Designing a minibinder against the catalytic subunit of molybdopterin synthase

The target is the molybdopterin synthase catalytic subunit from Alphaproteobacteria.

Target sequence: MIKLQVEDFDVSRELSVMLSGHKQVGGVCTFVGLVREYDSSEPLNSLTLEHYPEMTKKELIKIEKQAKEKWTLKDSLIIHRYGRLVPSDQIVFVATASAHRSDAFNSCEYIVDYLKTRAPFWKKEEYKSRVKWVEARSSDEDALNKWEEVAN

Starting binder sequence: MTVSEFLKKYQEKVKNPLIKNQVKQIAFYFELDESLSDEEIIEMVEYVLDIFLEHKDDEEFIKEQVALFNKIIKDNPDKSAKEIFELWKKEIEQ

Computed backbone of the complex, before any changes:
């Protein structure tokens, strides 16, 4: 399931809803992404995430579909926020449920790695006196290399 | 040449951050169409790029074109990325 929203989410509630009625789930893996302040000498006022909703939805559906093709999942959940966020706010929640823990771990990491590089959000950091558009990081692209080997 | 290799080389040449970001968003969308070869996707991306570079000083125009892509996708849920691209071309060539 994919949710795109401005509103915050409750991890415990979302997990309870996702796992409801599943009797063959043996493991759940979760990831929560947060707004992080990198430099305490220059405090971050806000992080604004912008996107084009239809293009974003199609990309997230593709990422989830690819994870389900590679591993046996009983269920999965991707919640991604947009709009204005502040330090310590939740941004993204990924949950994967499977019979066996390895499928849950691998699929969760796969989804997170592809979200960081393929999800078409662009991020604007606001500081007291300036605004900065965030560019992609090479470490995020490097993380995808391990999944290319799985695809072959 | 793959789409990924093209985008990497391309982003090194284009200096406008808005154009770099918006063209990348559209290229990712084109890659969702499994019927398209990398060569076909690169041709479509080059078409979008040429238009955005012709209007490099008009950021509102560039944002409006990507929003138009998104609107056409919303209005045509059963159409492929190639079909969406052709509809977009017709809209801007009028």
């Amino acid at each position: 399931m994919i949710k795109l929203q401005v509103e915050d989410f409750d991890v415990s509630r979302e997990l309870s809803v996702m796992l409801s009625g599943h009797k063959q789930v043996g493991g759940v893996c979760t990831f929560v992404g947060l707004v992080r302040e990198y430099d305490s000498s220059e405090p971050l006022n806000s992080l604004t995430l912008e996107h084009y909703p239809e293009m974003t939805k199609k990309e997230l559906i593709k990422i989830e579909k690819q994870a389900k093709e590679k591993w046996t999942l009983k269920d999965s959940l991707i919640i991604h926020r947009y709009g204005r966020l502040v330090p310590s706010d939740q941004i993204v929640f990924v949950a994967t449920a499977s019979a066996h823990r390895s499928d849950a771990f691998n699929s969760c990491e796969y989804i997170v790695d592809y979200l960081k590089t393929r999800a078409p959000f662009w991020k604007k950091e606001e500081y007291k006196s300036r605004v900065k558009w965030v560019e992609a990081r090479s470490s995020d692209e490097d993380a995808l290399n391990k999944w290319e080997e799985v695809a072959n | 040449m793959t789409v990924s290799e093209f985008l990497k080389k391309y982003q090194e040449k284009v200096k406008n951050p808005l154009i770099k970001n918006q063209v990348k968003q559209i290229a990712f969308y084109f890659e969702l169409d499994e019927s398209l070869s990398d060569e076909e996707i690169i041709e479509m991306v080059e078409y979008v790029l040429d238009i955005f570079l012709e209007h490099k000083d008009d950021e509102e125009f560039i944002k409006e074109q990507v929003a138009l892509f998104n609107k056409i996708i919303k209005d045509n849920p059963d159409k492929s990325a190639k079909e969406i691209f052709e509809l977009w071309k017709k809209e801007i060539e009028q």

All structures and binding effects described here are predicted by computation, and none has been measured in a laboratory.

The Glu31Leu variant shows greatly reduced predicted binding compared with the starting design, which serves as the template until a variant improves on it. Glu31, in the binder's second helix, forms a salt bridge with target Arg118. Leucine has no charge to offer the arginine and only grazes target Lys62, so the lost ion pair is the likely cause. The template keeps Glu31.

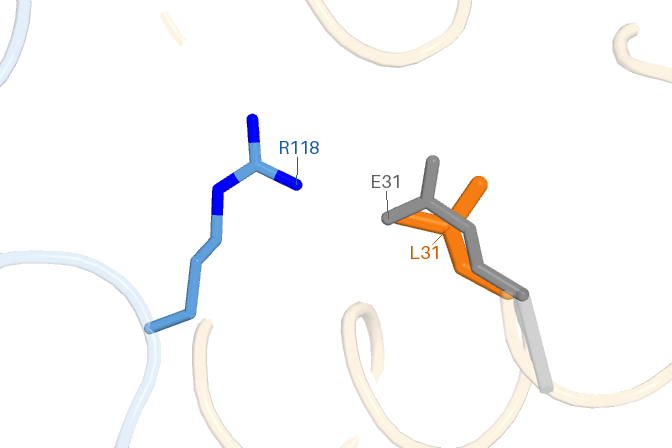
Glu31Leu beside target Arg118, with the old side chain in gray, the new one in orange and target residues in blue. The close-ups each come from a single predicted structure, whose polar contacts are dashed; only those that persist from model to model count as bonds in the text.

The variant combining Glu31Trp and Ala67Ser is predicted to bind far less avidly than the template. Glu31 again gives up its charge, while Ala67, in the fourth helix, had rested against target Tyr52. The new complex cannot be modelled reliably, so its contacts are unknown. Losing the bridge to target Arg118 may be explanation enough, but the serine could contribute, and neither mutation is kept.

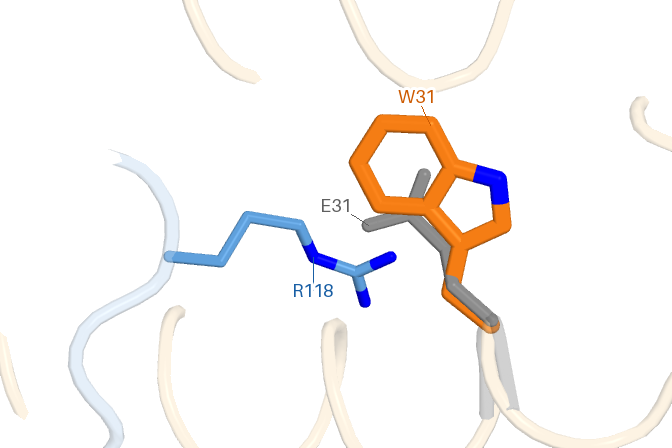
Glu31Trp near target Arg118.

For the Glu31Asp variant, the computed result is parity with the template. Aspartate is one methylene shorter but still pairs with target Arg118, although binder Tyr29 loses contact with target Met55. Position 31 appears to need a negative charge more than a particular length. The template is unchanged.

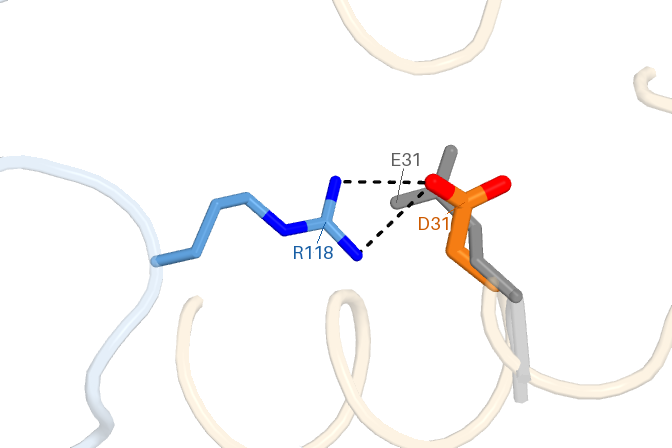
Glu31Asp with target Arg118.

With Phe69Met, the binder is expected to bind more tightly. Phe69, in the fourth helix, makes no lasting contact with the target, whereas methionine there packs against target Met55. A flexible nonpolar chain can plausibly reach a surface that a rigid ring cannot. This variant becomes the template.

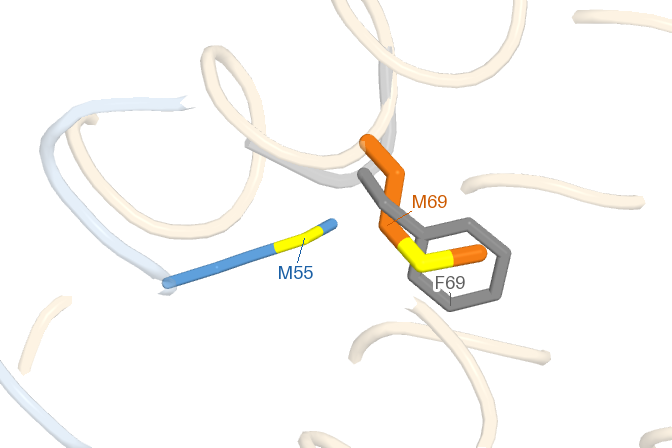
Phe69Met with target Met55.

The form of the binder carrying Gln25Phe and Phe28Arg, both in the second helix, is predicted to grip the target about as tightly as the template. Phe25 retains the glutamine's contacts with target Tyr52, Pro120 and Trp122 and adds Phe121. Arg28 lies against target Arg118, as the phenylalanine did, but brings like charges together. Binder Glu34 also gains a salt bridge with target Lys62. Gains and repulsion may cancel, though the mutations are not separated, and neither is adopted.

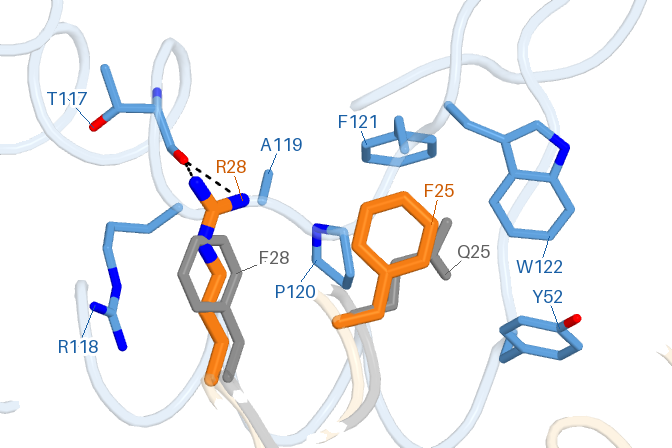
Gln25Phe and Phe28Arg among target Tyr52, Arg118, Pro120, Phe121 and Trp122.

The variant with Ser4Lys, Asn21Glu, Gln22Met and Asn70Asp shows improved binding in the prediction. In the first helix, Lys4 forms a salt bridge with target Glu148, where serine had no steady partner. In the second, Glu21 lies against target Trp122 as asparagine did, and Met22 gives up a hydrogen bond to target Tyr52 while still packing on that ring and Trp122. Binder Glu34 pairs with target Lys62.

In the fourth helix, Asp70 preserves the asparagine's packing on target Tyr52 and Glu54 and its hydrogen bonds to the backbone of Glu54 and Met55. These last two residues lie near the start of a helix, where exposed backbone amides generally welcome a carboxylate. No single mutation can be credited, and all four pass into the new template.

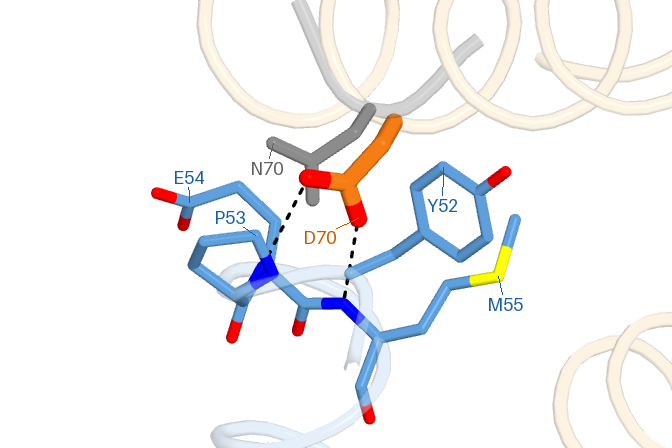
Asn70Asp with target Tyr52, Pro53, Glu54 and Met55.

The Glu59Asp variant is expected to bind about as well as the template. This position in the binder's fourth helix has no steady contact with the target with either acid. The bridge from binder Lys4 to target Glu148 disappears without evident cost, which suggests that it contributes little. The mutation is not retained.

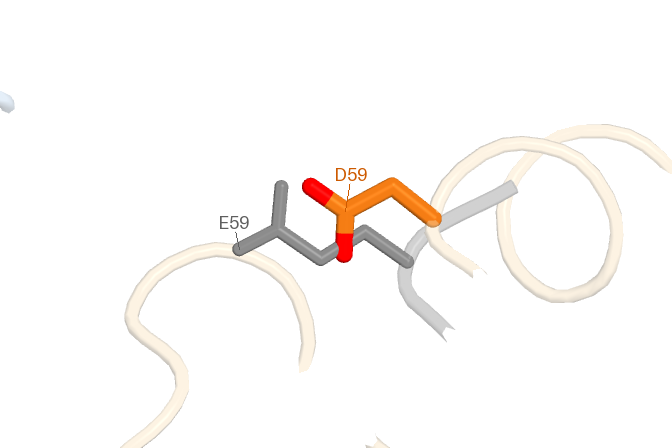
Glu59Asp in the binder, with no target residue close enough to be drawn.

For the pairing of Phe28Ile with Leu32Gln, the predicted result is a loss relative to the template. Ile28 maintains the contact with target Arg118 and adds target Glu59. Leu32, also in the second helix, had packed against target Lys58, Glu59 and Lys62. Glutamine still packs on Lys58 and hydrogen-bonds to Glu59, but leaves Lys62, which also loses its bridge to binder Glu34. Long charged side chains have nonpolar stems, and leucine may cover these better than an amide does. Both mutations are set aside.

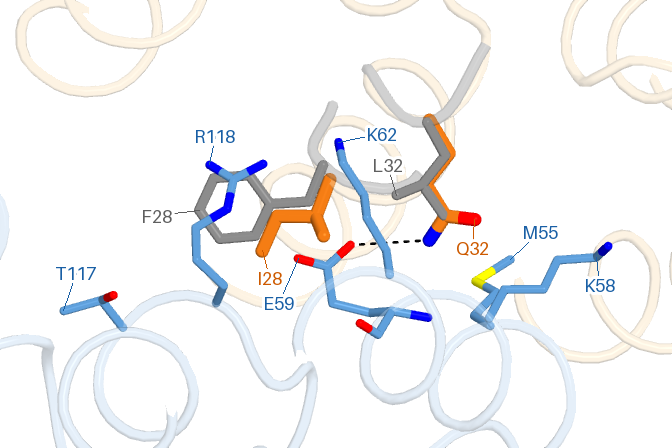
Leu32Gln and Phe28Ile near target Lys58, Glu59, Lys62 and Arg118.

With Lys15Pro and Gln25Ile, tighter binding is expected. Position 15 lies in a binder loop and has no steady target contact before or after, though proline may stiffen the loop. Ile25 surrenders the glutamine's hydrogen bond to the backbone of target Pro120 but still packs against Pro120 and Trp122, whose rings should suit a hydrocarbon side chain. The bridge from binder Lys4 to target Glu148 is absent. Either mutation could supply the gain, and both enter the template.

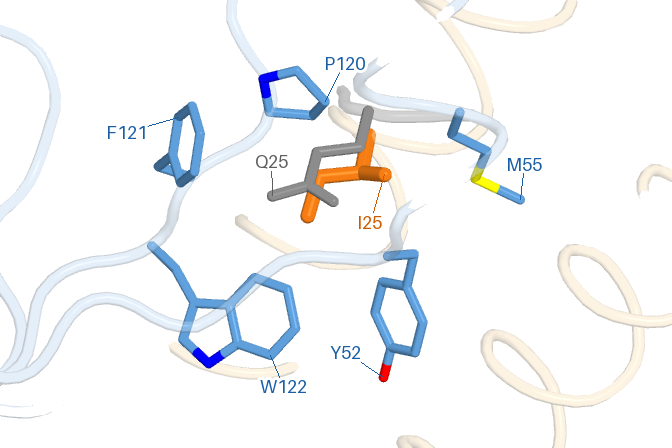
Gln25Ile with target Tyr52, Met55, Pro120, Phe121 and Trp122.

The Phe28Glu form is modelled as gripping the target less tightly. Glutamate stays against target Arg118 and forms a salt bridge with target Arg137. Binder Glu21 also pairs with Arg137, but comes close to the like-charged target Glu135, while binder Lys24 approaches Arg137. These repulsions, and the cost of stripping water from a carboxylate, may outweigh the new ion pairs. Phe28 stays.

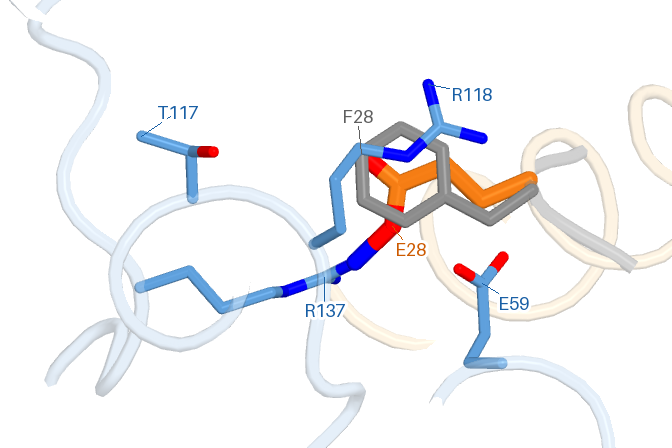
Phe28Glu near target Glu59, Thr117, Arg118 and Arg137.

The variant with Phe28Ile alone shows essentially unchanged predicted binding. Isoleucine packs against target Arg118 and Glu59, while binder Tyr29 loses contact with target Lys58. An aromatic ring is apparently not essential here. This also points to Leu32Gln as the likelier cause of the earlier loss, although the template has changed in between. The isoleucine is not adopted.

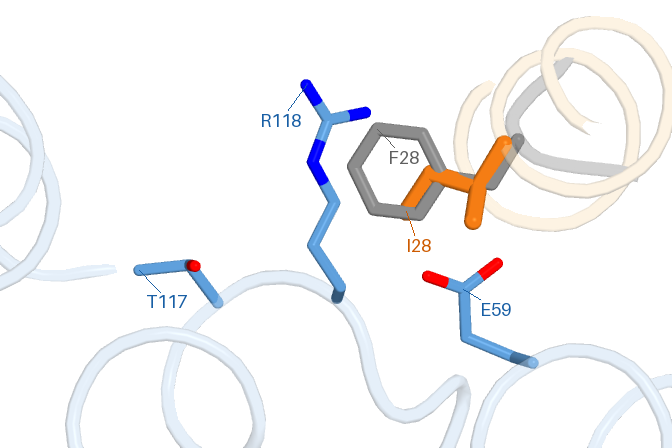
Phe28Ile with target Glu59, Thr117 and Arg118.

The variant combining Lys4Arg, Leu18Ala, Ile25Val and Phe28Tyr is predicted to bind less avidly than the template. Where Lys4 only brushes target Glu141 and Asn145, arginine hydrogen-bonds to the backbone of the former and to the latter, and pairs with target Glu148. Tyr28 stays on target Arg118 and adds hydrogen bonds to it and to Glu141. In the second helix, however, Ala18 loses the leucine's light touch on target Trp133, and Val25 keeps target Pro120 but no longer reaches Trp122. The added polar contacts may not repay the lost nonpolar packing, though no one mutation can be blamed. None is kept.

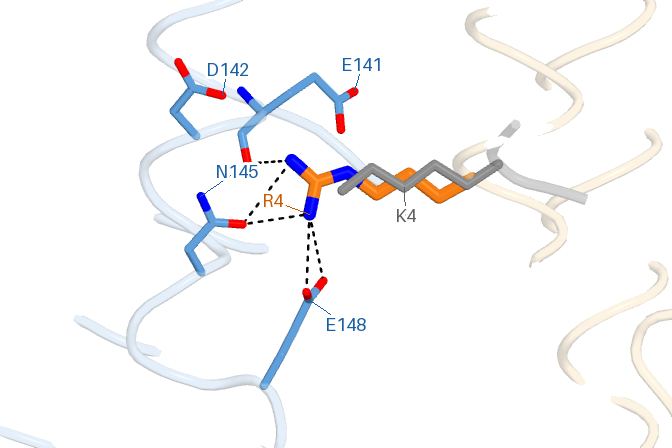
Lys4Arg with target Glu141, Asp142, Asn145 and Glu148.

For Pro17Val together with Leu87Ile, the calculation indicates parity with the template. Val17, in the second helix, packs on target Trp133 as proline did and also touches target Glu135. Position 87, in the fifth helix, makes no steady target contact with either residue. Binder Lys4 regains its bridge to target Glu148, again with no evident effect. The template stands.

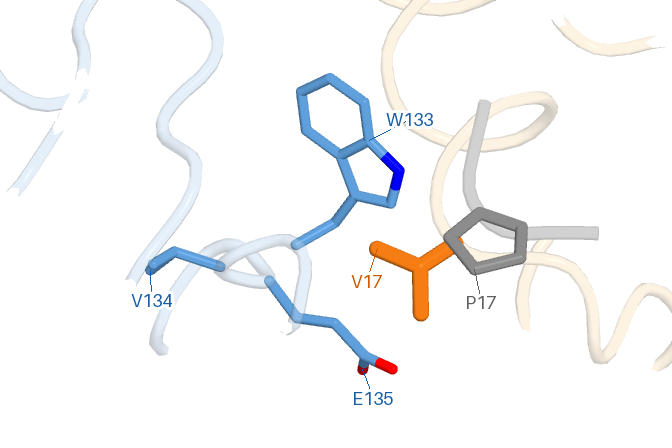
Pro17Val with target Trp133, Val134 and Glu135.

With Lys9Leu and Phe28Ile, the binder is expected to bind just as tightly. Neither lysine nor leucine at position 9, in the first helix, engages the target. Ile28 again packs on target Glu59 and Arg118, and binder Tyr29 again leaves target Lys58. Since Phe28Ile alone behaves the same way, Lys9Leu appears neutral. Neither is carried forward.

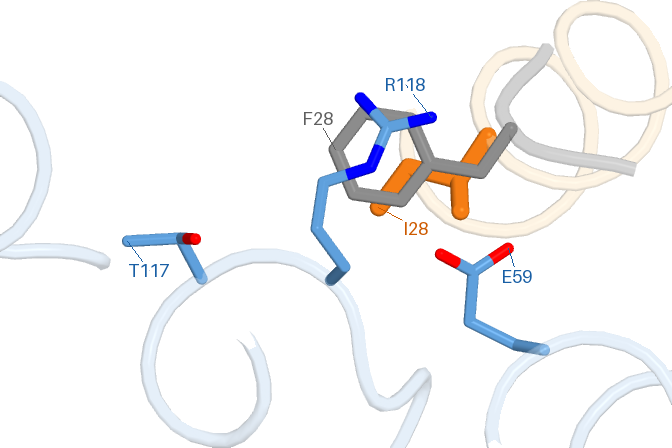
Phe28Ile, here in the variant with Lys9Leu, beside target Glu59, Thr117 and Arg118.

The form bearing Glu21Asn, Ile26Phe, Phe28Arg and Asp70Asn is predicted to grip the target much less tightly. Asn21 and Asn70 restore the starting residues, keeping the template's contacts but removing its negative charges there. In the second helix, Phe26 loses the isoleucine's slight contact with target Met55. Arg28 remains against target Arg118, with hydrogen bonds to it and to the backbone of target Thr117.

Around these sites, binder Ile25 shifts from target Trp122 to Tyr52, and binder Leu18 picks up Trp122. Binder Tyr29 leaves target Met55, and the backbone of binder Lys63 loses its hydrogen bond to target Tyr52. The bulky Phe26 may disturb the seating of the helices, and the charge changes may add to the cost, but the contacts do not single out a cause. All four mutations are discarded.

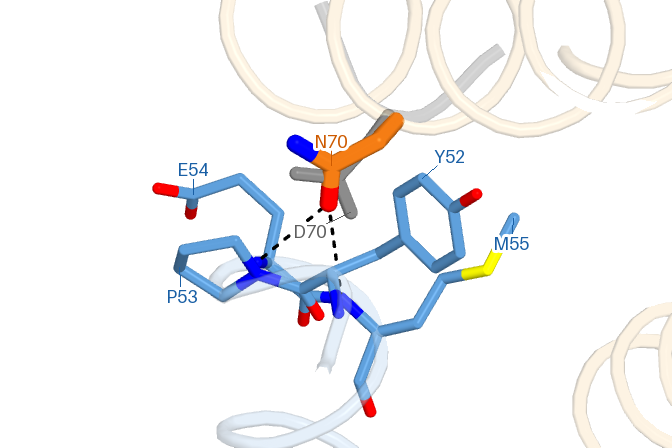
Asp70Asn with target Tyr52, Pro53, Glu54 and Met55.

The variant with Glu5Lys, Phe28Glu, Ile73Val and Lys74Tyr shows reduced predicted binding. Position 5, in the first helix, stays clear of the target, though binder Lys4 now touches target Glu141. Glu28 packs on target Arg118, hydrogen-bonds to it through the backbone, and joins binder Glu21 in pairing with target Arg137, which again lies near binder Lys24. In the fourth helix, Tyr74 rests on target Glu54 as lysine did. Val73 keeps target Glu54 and Lys58 but loses Met55, as does binder Val66. Phe28Glu is unfavorable on its own, so the thinner cover over Met55 is only a possible further cost. The template is retained.

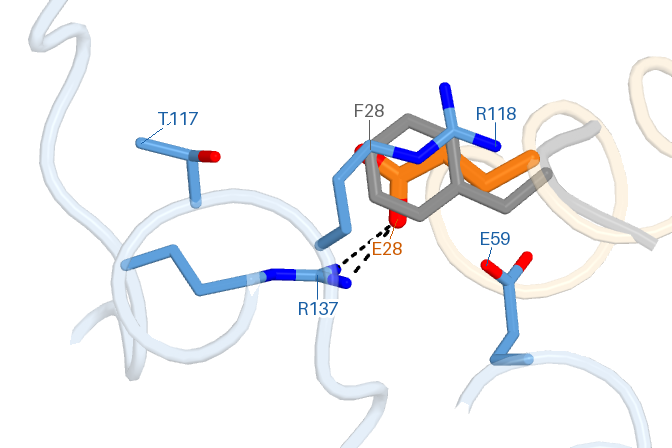
Phe28Glu, from the variant that also carries Glu5Lys, Ile73Val and Lys74Tyr, near target Thr117, Arg118 and Arg137.

The best design overall is the template established by Lys15Pro and Gln25Ile, which also carries Ser4Lys, Asn21Glu, Gln22Met, Phe69Met and Asn70Asp. It is predicted to bind far better than the starting design, and its interface is modelled with confidence.

Final binder sequence: MTVKEFLKKYQEKVPNPLIKEMVKIIAFYFELDESLSDEEIIEMVEYVLDIFLEHKDDEEFIKEQVALMDKIIKDNPDKSAKEIFELWKKEIEQ

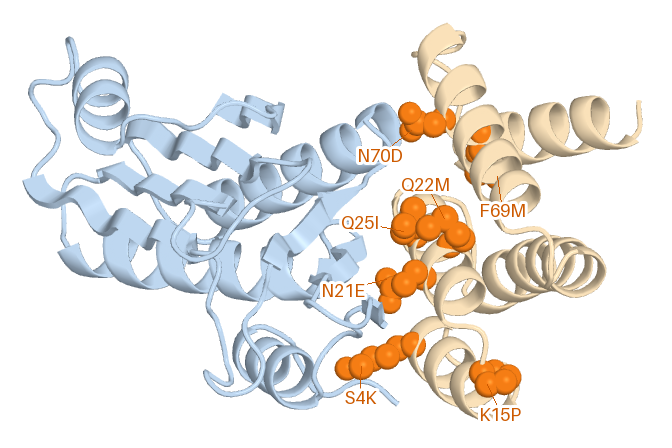
The final complex, with the target in pale blue, the binder in pale orange and side chains that differ from the start as orange spheres.

The predictions favor a binder that meets this target with its second and fourth helices, combining broad nonpolar packing with well-placed acids. Binder position 31 needs glutamate or aspartate opposite target Arg118, with phenylalanine or isoleucine at position 28 lying against the same arginine. Target Met55 is covered by binder Tyr29, Val66, Met69 and Ile73, and Met69 is the one mutation shown to improve predicted binding by itself. Binder Leu32 suits the stems of target Lys58, Glu59 and Lys62.

In the best design, binder Met22 and Ala67 lie against target Tyr52, Ile25 spans target Pro120 and Trp122, and Asp70 hydrogen-bonds to the backbone of target Glu54 and Met55, although their individual contributions are unresolved. Binder Pro17 on target Trp133 and a salt bridge from binder Lys20 to target Glu135 extend the interface.

The predictions disfavor removing the charge at binder position 31 and placing glutamate at 28. Less certainly, they argue against a polar residue at 32, a bulky ring at 26, and shortening the nonpolar side chains at 25 and 73. Extra salt bridges and hydrogen bonds at the margins, such as those from position 4, bring no clear predicted gain and should not be bought at the expense of packing.